# Side-chain swaps in a minibinder against a DUF86 protein

The starting design is a 68-residue helical minibinder that lies against a mostly helical surface of a DUF86 domain-containing protein from Eubacteriales.

Target sequence: MTIPNRDIQILQKIQGYCDDIMFTHTEYDRNYNTFCSNPTYRNAIALCLLQIGELVKKLSDEFVQSHTTIPWKAIRGMRNVVAHEYGHIDIDTIWETSETGIIELRDFCAAQIRLQQGQNSFSDLTIS

Starting design: SPQRERFEAEFYRLTAEYRRLKRQGASREAIIAILKKMVDLFEANEPLSNDYIAAAYYFARAELRRLQ

Computed backbone of the complex, before any changes:
Amino acid sequence: MTIPNRDIQILQKIQGYCDDIMFTHTEYDRNYNTFCSNPTYRNAIALCLLQIGELVKKLSDEFVQSHTTIPWKAIRGMRNVVAHEYGHIDIDTIWETSETGIIELRDFCAAQIRLQQGQNSFSDLTIS
Amino acid sequence: SPQRERFEAEFYRLTAEYRRLKRQGASREAIIAILKKMVDLFEANEPLSNDYIAAAYYFARAELRRLQ
């Protein structure tokens, strides 16, 4: 096993929040005007983005440093945007990131999880 | 620093222009052009960035890839 179990568990949670974002957009017909006027919709998306930012902080330094094509610093910065450190919620940034930006992250997580599952399956066959 | 302030002001200006063009229904080509400016500006000035600009850059890069 070359990928730490803790990092994979974190990636599974990140993927889950990415999927929740996509589900939420589907439930509201991906409608920007509804997003602007409906705090239930906005807050569901914002919570997911906040949790993703917190989870990225928990990834091991080794994992982050070995996967530098992912903009980990920018993803952590999204947590601060959602947390409203400078006042009002930036609705447009949350919309833009949640509509397009999380897709690359979701696909990365899925690929890493699939890679470990292949390693686990190989190891299971060897043991068995 | 004056250098950081100029970078921040220009990045915020490009972000606002992007959003204006989107609201106005601008062409795909116009949207791609403004996203390229945001990406290029950030990548030339990354050490001067803040968390908000970094998040906006992440979006702009992802959106640019989707449109191209």

All structures and binding effects are computed, not measured, and may be mistaken. Target residues are labelled as such; all others are the binder's.

Helix 3 supplies most of the interface. D51, Y52, A54 and A55 meet the target between its A74 and V81, while Y58 rests among target P71, I75, T97 and G101. Further along, F59, A62 and E63 meet target E96 or T100, and R61 and R65 pair with target E104. From helix 1, R19 reaches target D90, D92, T93 and E96. This design is the first lead.

## R to H at position 19 and E to H at position 63

The predicted affinity of this mutant comes out far behind that of the starting design. R19 had formed salt bridges with target D90 and E96, and E63 a hydrogen bond with target T100. Histidine is shorter than arginine and mostly neutral, but the mutant cannot be placed reliably, and neither swap can be blamed alone.

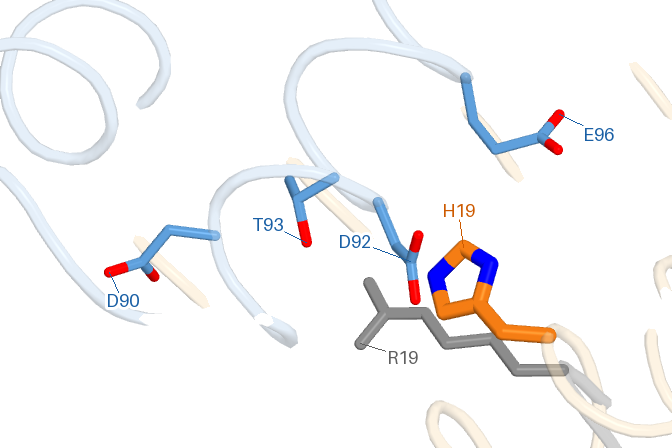
R to H at position 19, with the old side chain gray, the new one orange, and target D90, D92, T93 and E96 blue. Each close-up shows one of several predicted models, with close polar atoms joined by dashes; only those that persist from model to model count as bonds in the text.

## A to R at position 62 and R to K at position 65

This mutant looks like a large step backward in predicted binding. A62 had rested on target T100, and R65 had paired with target E104. Crowding at 62 or a poorer salt bridge at 65 could be responsible, but no dependable model of the complex emerges to distinguish them.

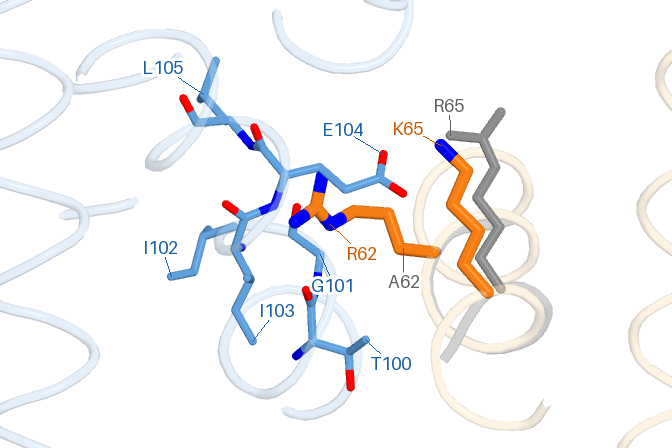
A to R at position 62 and R to K at position 65, overlaid on the earlier design's pose beside target T100 through L105.

## Y to L at position 52

The leucine mutant is predicted to gain affinity. Tyrosine lay against target V81, whereas leucine meets target D90 and T93, suggesting that a smaller, branched side chain fits better beside this loop and helix. The mutant becomes the current lead.

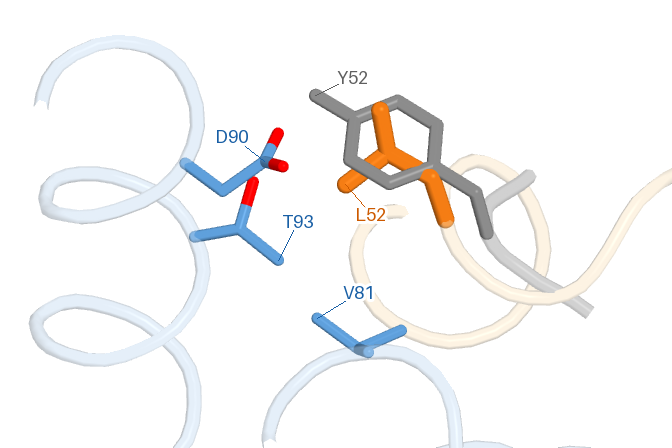
Y to L at position 52, with target V81, D90 and T93.

## A to S at position 56 and Y to W at position 58

For binding to the target, this pair is predicted to be highly beneficial. Residue 56 only grazes target T93, before and after. Tryptophan gives up tyrosine's hydrogen bond to the backbone of target G101, but keeps its packing partners and adds target M78, I102 and L105. F59 also gains contact with target T97, and R66 with target T100. Better filling of a hydrophobic pocket is a plausible cause, although neither swap is tested alone. Both are carried forward.

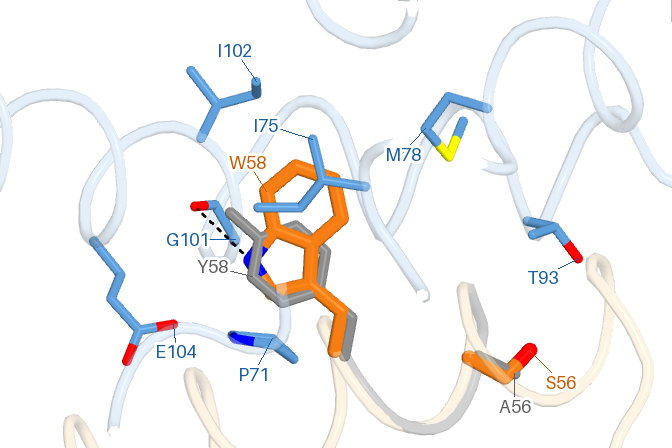
Y to W at position 58 and A to S at position 56, with target P71, I75, M78, T93, G101, I102 and E104.

## F to N at position 59

Set against the current lead, this mutant comes out behind in computed affinity. Asparagine keeps phenylalanine's contacts with target E96 and T97 and adds a hydrogen bond to the latter, but target T100 loses its hydrogen bond with E63 and its contact with R66. The new bond may not repay the cost of shielding a polar amide from water.

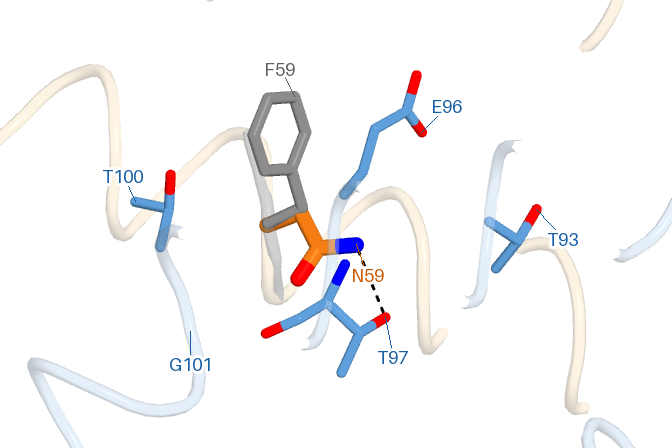
F to N at position 59, with target E96, T97 and T100.

## W to N at position 58 and F to N at position 59

The double asparagine mutant looks like a major setback for predicted binding. Of the pocket that held tryptophan, N58 reaches only target P71. N59 again hydrogen-bonds to target T97, while A54, A62 and E63 lose interactions. Since N59 alone costs less, the emptied pocket probably accounts for the further drop.

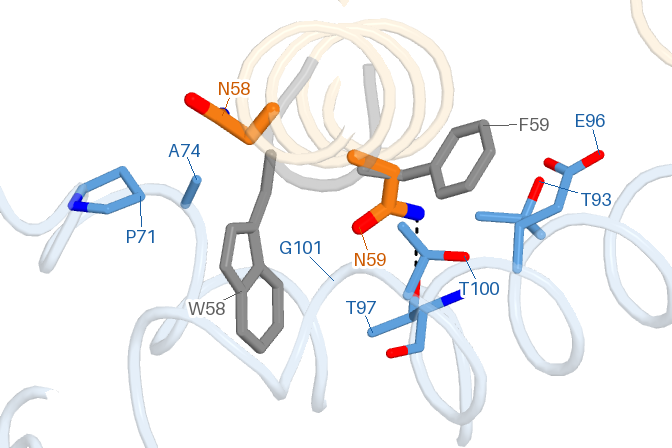
W to N at position 58 and F to N at position 59, with target P71, E96, T97 and G101.

## D to S at position 51

The serine mutant is expected to keep its affinity. Like aspartate, serine touches target G77 and hydrogen-bonds to target N80, so the negative charge appears dispensable. The current lead retains D51.

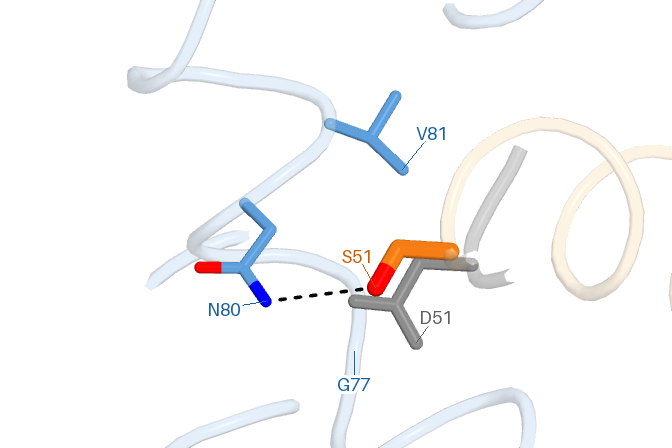
D to S at position 51, with target G77, N80 and V81.

## E to R at position 63

For binding, this charge reversal is predicted to be harmful. Arginine trades the hydrogen bond to target T100 for packing there and salt bridges with target E96 and E99. Y18 and K22 also engage target E96, but R19 loses its bridge to that residue, and F59 and R66 lose some packing. The new pairs may be worth less than the interactions they displace.

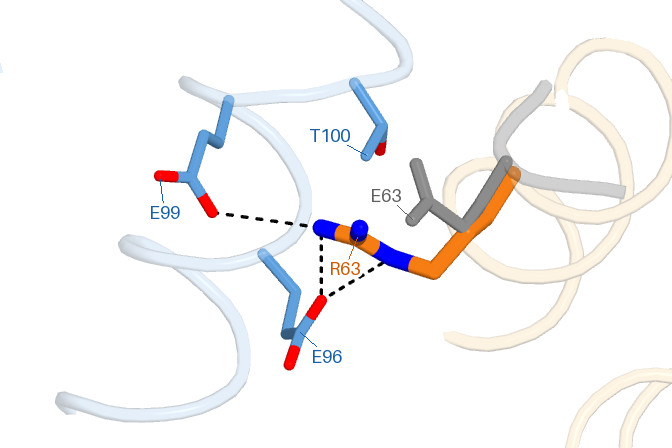
E to R at position 63, with target E96, E99 and T100.

## K to R at position 36

The modelled affinity of this mutant comes out even with the current lead. Neither side chain makes lasting contact with the target from this site on helix 2, and the swap is not kept.

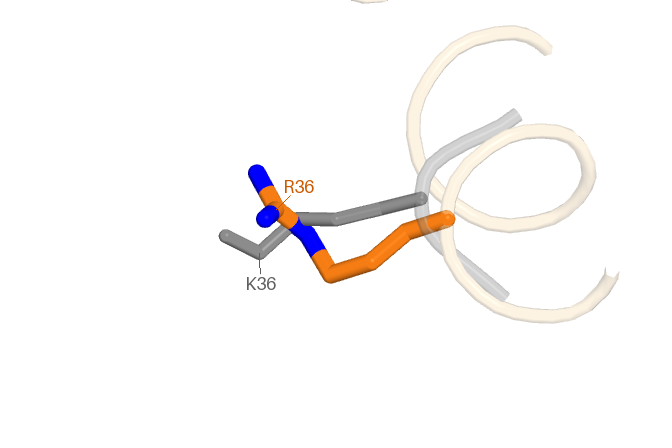
K to R at position 36, with no target residue near enough to be drawn.

## R to N at position 19

In the prediction, this mutant looks like a large step backward. Arginine lay against target D92, hydrogen-bonded to target T93 and paired with target E96; asparagine merely brushes target D92. F59 and R66 also lose packing. A short, neutral side chain seems poorly suited to this acidic patch.

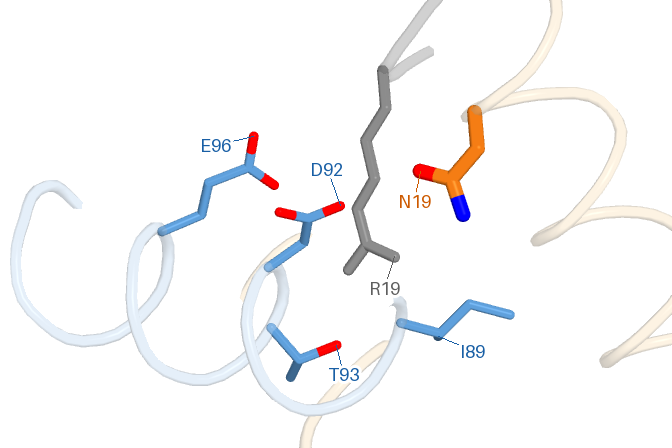
R to N at position 19, with target I89, D92, T93 and E96.

## R to H at position 66

The histidine mutant keeps its predicted affinity. Both side chains rest on target T100 near the end of helix 3, a contact that apparently needs no full positive charge. R66 stays.

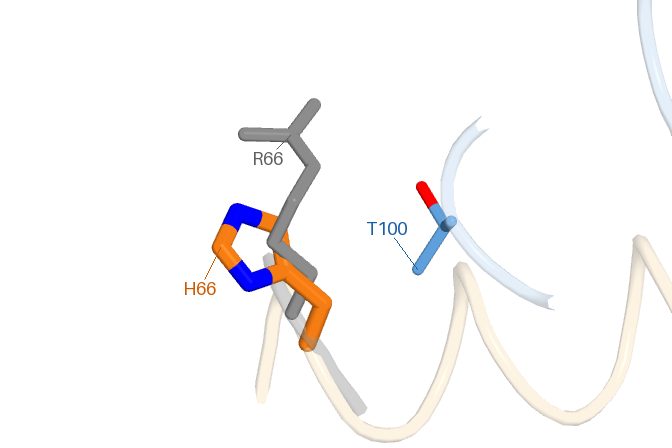
R to H at position 66, with target T100.

## E to T at position 63

For computed binding, this swap is inconsequential. Threonine preserves the hydrogen bond to target T100, and its backbone adds another, so a small, neutral polar residue seems sufficient. The current lead is unchanged.

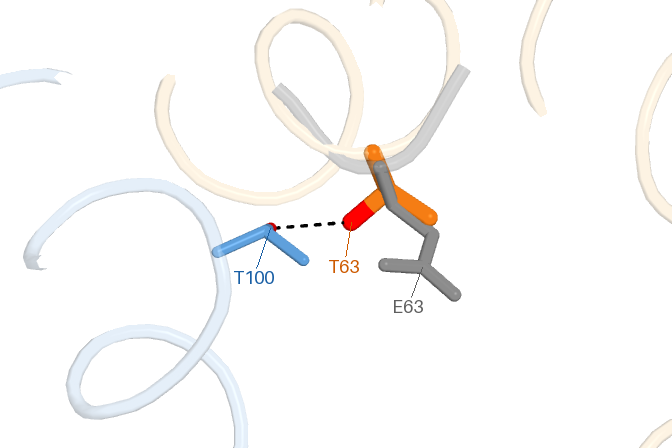
E to T at position 63, with target T100.

## D to P at position 51

The proline mutant comes out level with the current lead in predicted affinity. It still touches target N80, but lacks aspartate's hydrogen bond to it and the contact with target G77. Those interactions seem to matter little, and proline is often tolerated near the start of a helix. D51 is retained.

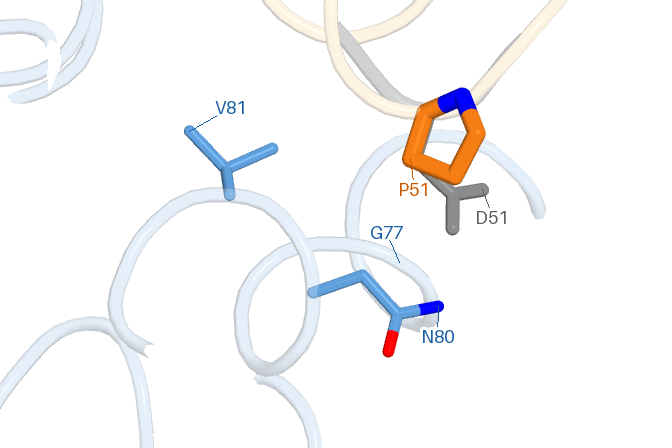
D to P at position 51, with target G77, N80 and V81.

## F to A at position 59

The alanine mutant looks like an improvement in modelled binding. A59 still meets target E96 and T97, and its backbone now hydrogen-bonds to target T100, although the E63 hydrogen bond and the R66 contact there are lost. Asparagine lost the same interactions and fared worse than phenylalanine, so the site may prefer a residue that is both small and nonpolar. This mutant becomes the current lead.

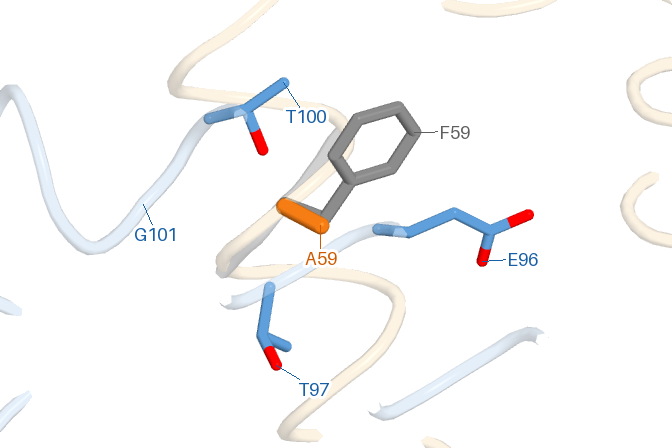
F to A at position 59, with target E96, T97, T100 and G101.

## R to K at position 19

The lysine mutant is predicted to lose a great deal of affinity. It only skims target D90 and D92, without arginine's hydrogen bond to target T93 or salt bridge with target E96. A62 also loses contact with target E104. Together with the asparagine result, this suggests that the site needs arginine's reach and branched guanidinium group as well as its charge.

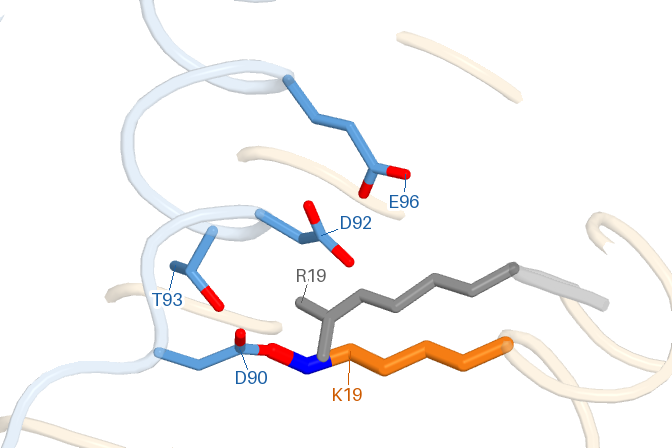
R to K at position 19, with target D90, D92, T93 and E96.

## A to G at position 54

For binding to the target, this swap is predicted to make little difference. Removing the methyl group leaves only a glancing contact with target A74, so that packing appears to contribute little. A54 stays.

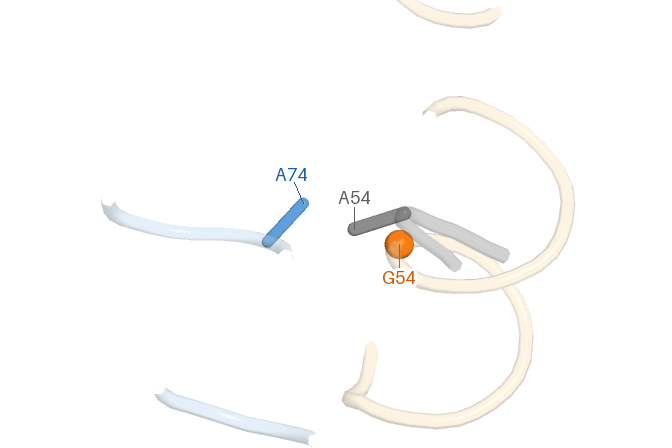
A to G at position 54, with target A74.

## L to W at position 52

The expected affinity of this mutant falls behind that of the current lead. Tryptophan keeps contact with target D90 and reaches target V81 and H84, but leaves target T93. Tyrosine also met target V81 without packing against target T93, so large aromatic rings may be unable to settle where leucine does.

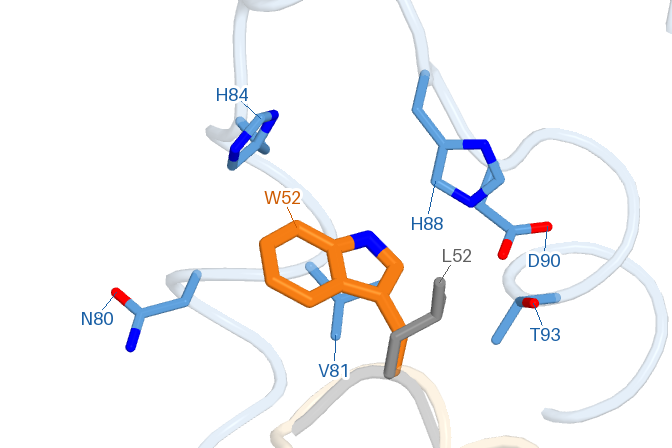
L to W at position 52, with target V81, H84, D90 and T93.

## A to Y at position 55

The tyrosine mutant looks like a severe setback in predicted binding. Alanine lightly touched target A74, M78, V81, T93 and T97; tyrosine presses against target M78, T93, I94 and T97. L52 gains contact with target V81, while W58 gains a hydrogen bond to target E104 but loses target I102. The ring probably crowds a close-fitting spot and disturbs the nearby tryptophan. A55 is kept.

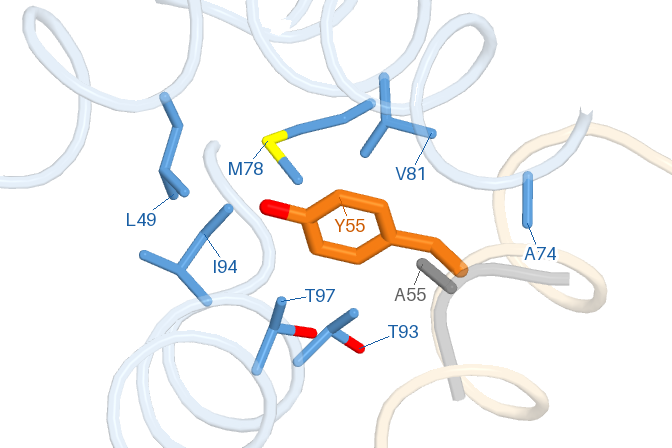
A to Y at position 55, with target A74, M78, V81, T93, I94 and T97.

## The final design and the target's preferences

The best design combines Y to L at position 52, A to S at position 56, Y to W at position 58 and F to A at position 59. It is predicted to bind far better than the start, and its interface is modelled with confidence.

Final design: SPQRERFEAEFYRLTAEYRRLKRQGASREAIIAILKKMVDLFEANEPLSNDLIAASYWAARAELRRLQ

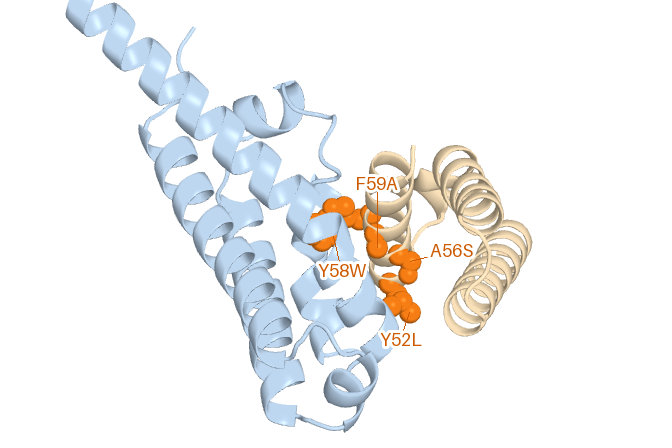
The final complex, with the target pale blue, the binder pale orange, and side chains that differ from the start as orange spheres.

The predictions favor two anchors: arginine at 19, against target D92, T93 and E96, and tryptophan at 58, in the pocket lined by target P71, I75, M78, I102 and L105. Around them, they favor leucine at 52 and alanine at 55 and 59. A62 and R65 are best left in place, though they are tested only together, and R61, which also pairs with target E104, is untested. Position 63 accepts glutamate or threonine, and positions 36, 51, 54 and 66 tolerate the swaps tried.

The predictions disfavor replacing R19, even with lysine, as well as aromatic bulk at 52 or 55, asparagine at 59 and probably at 58, and arginine at 63.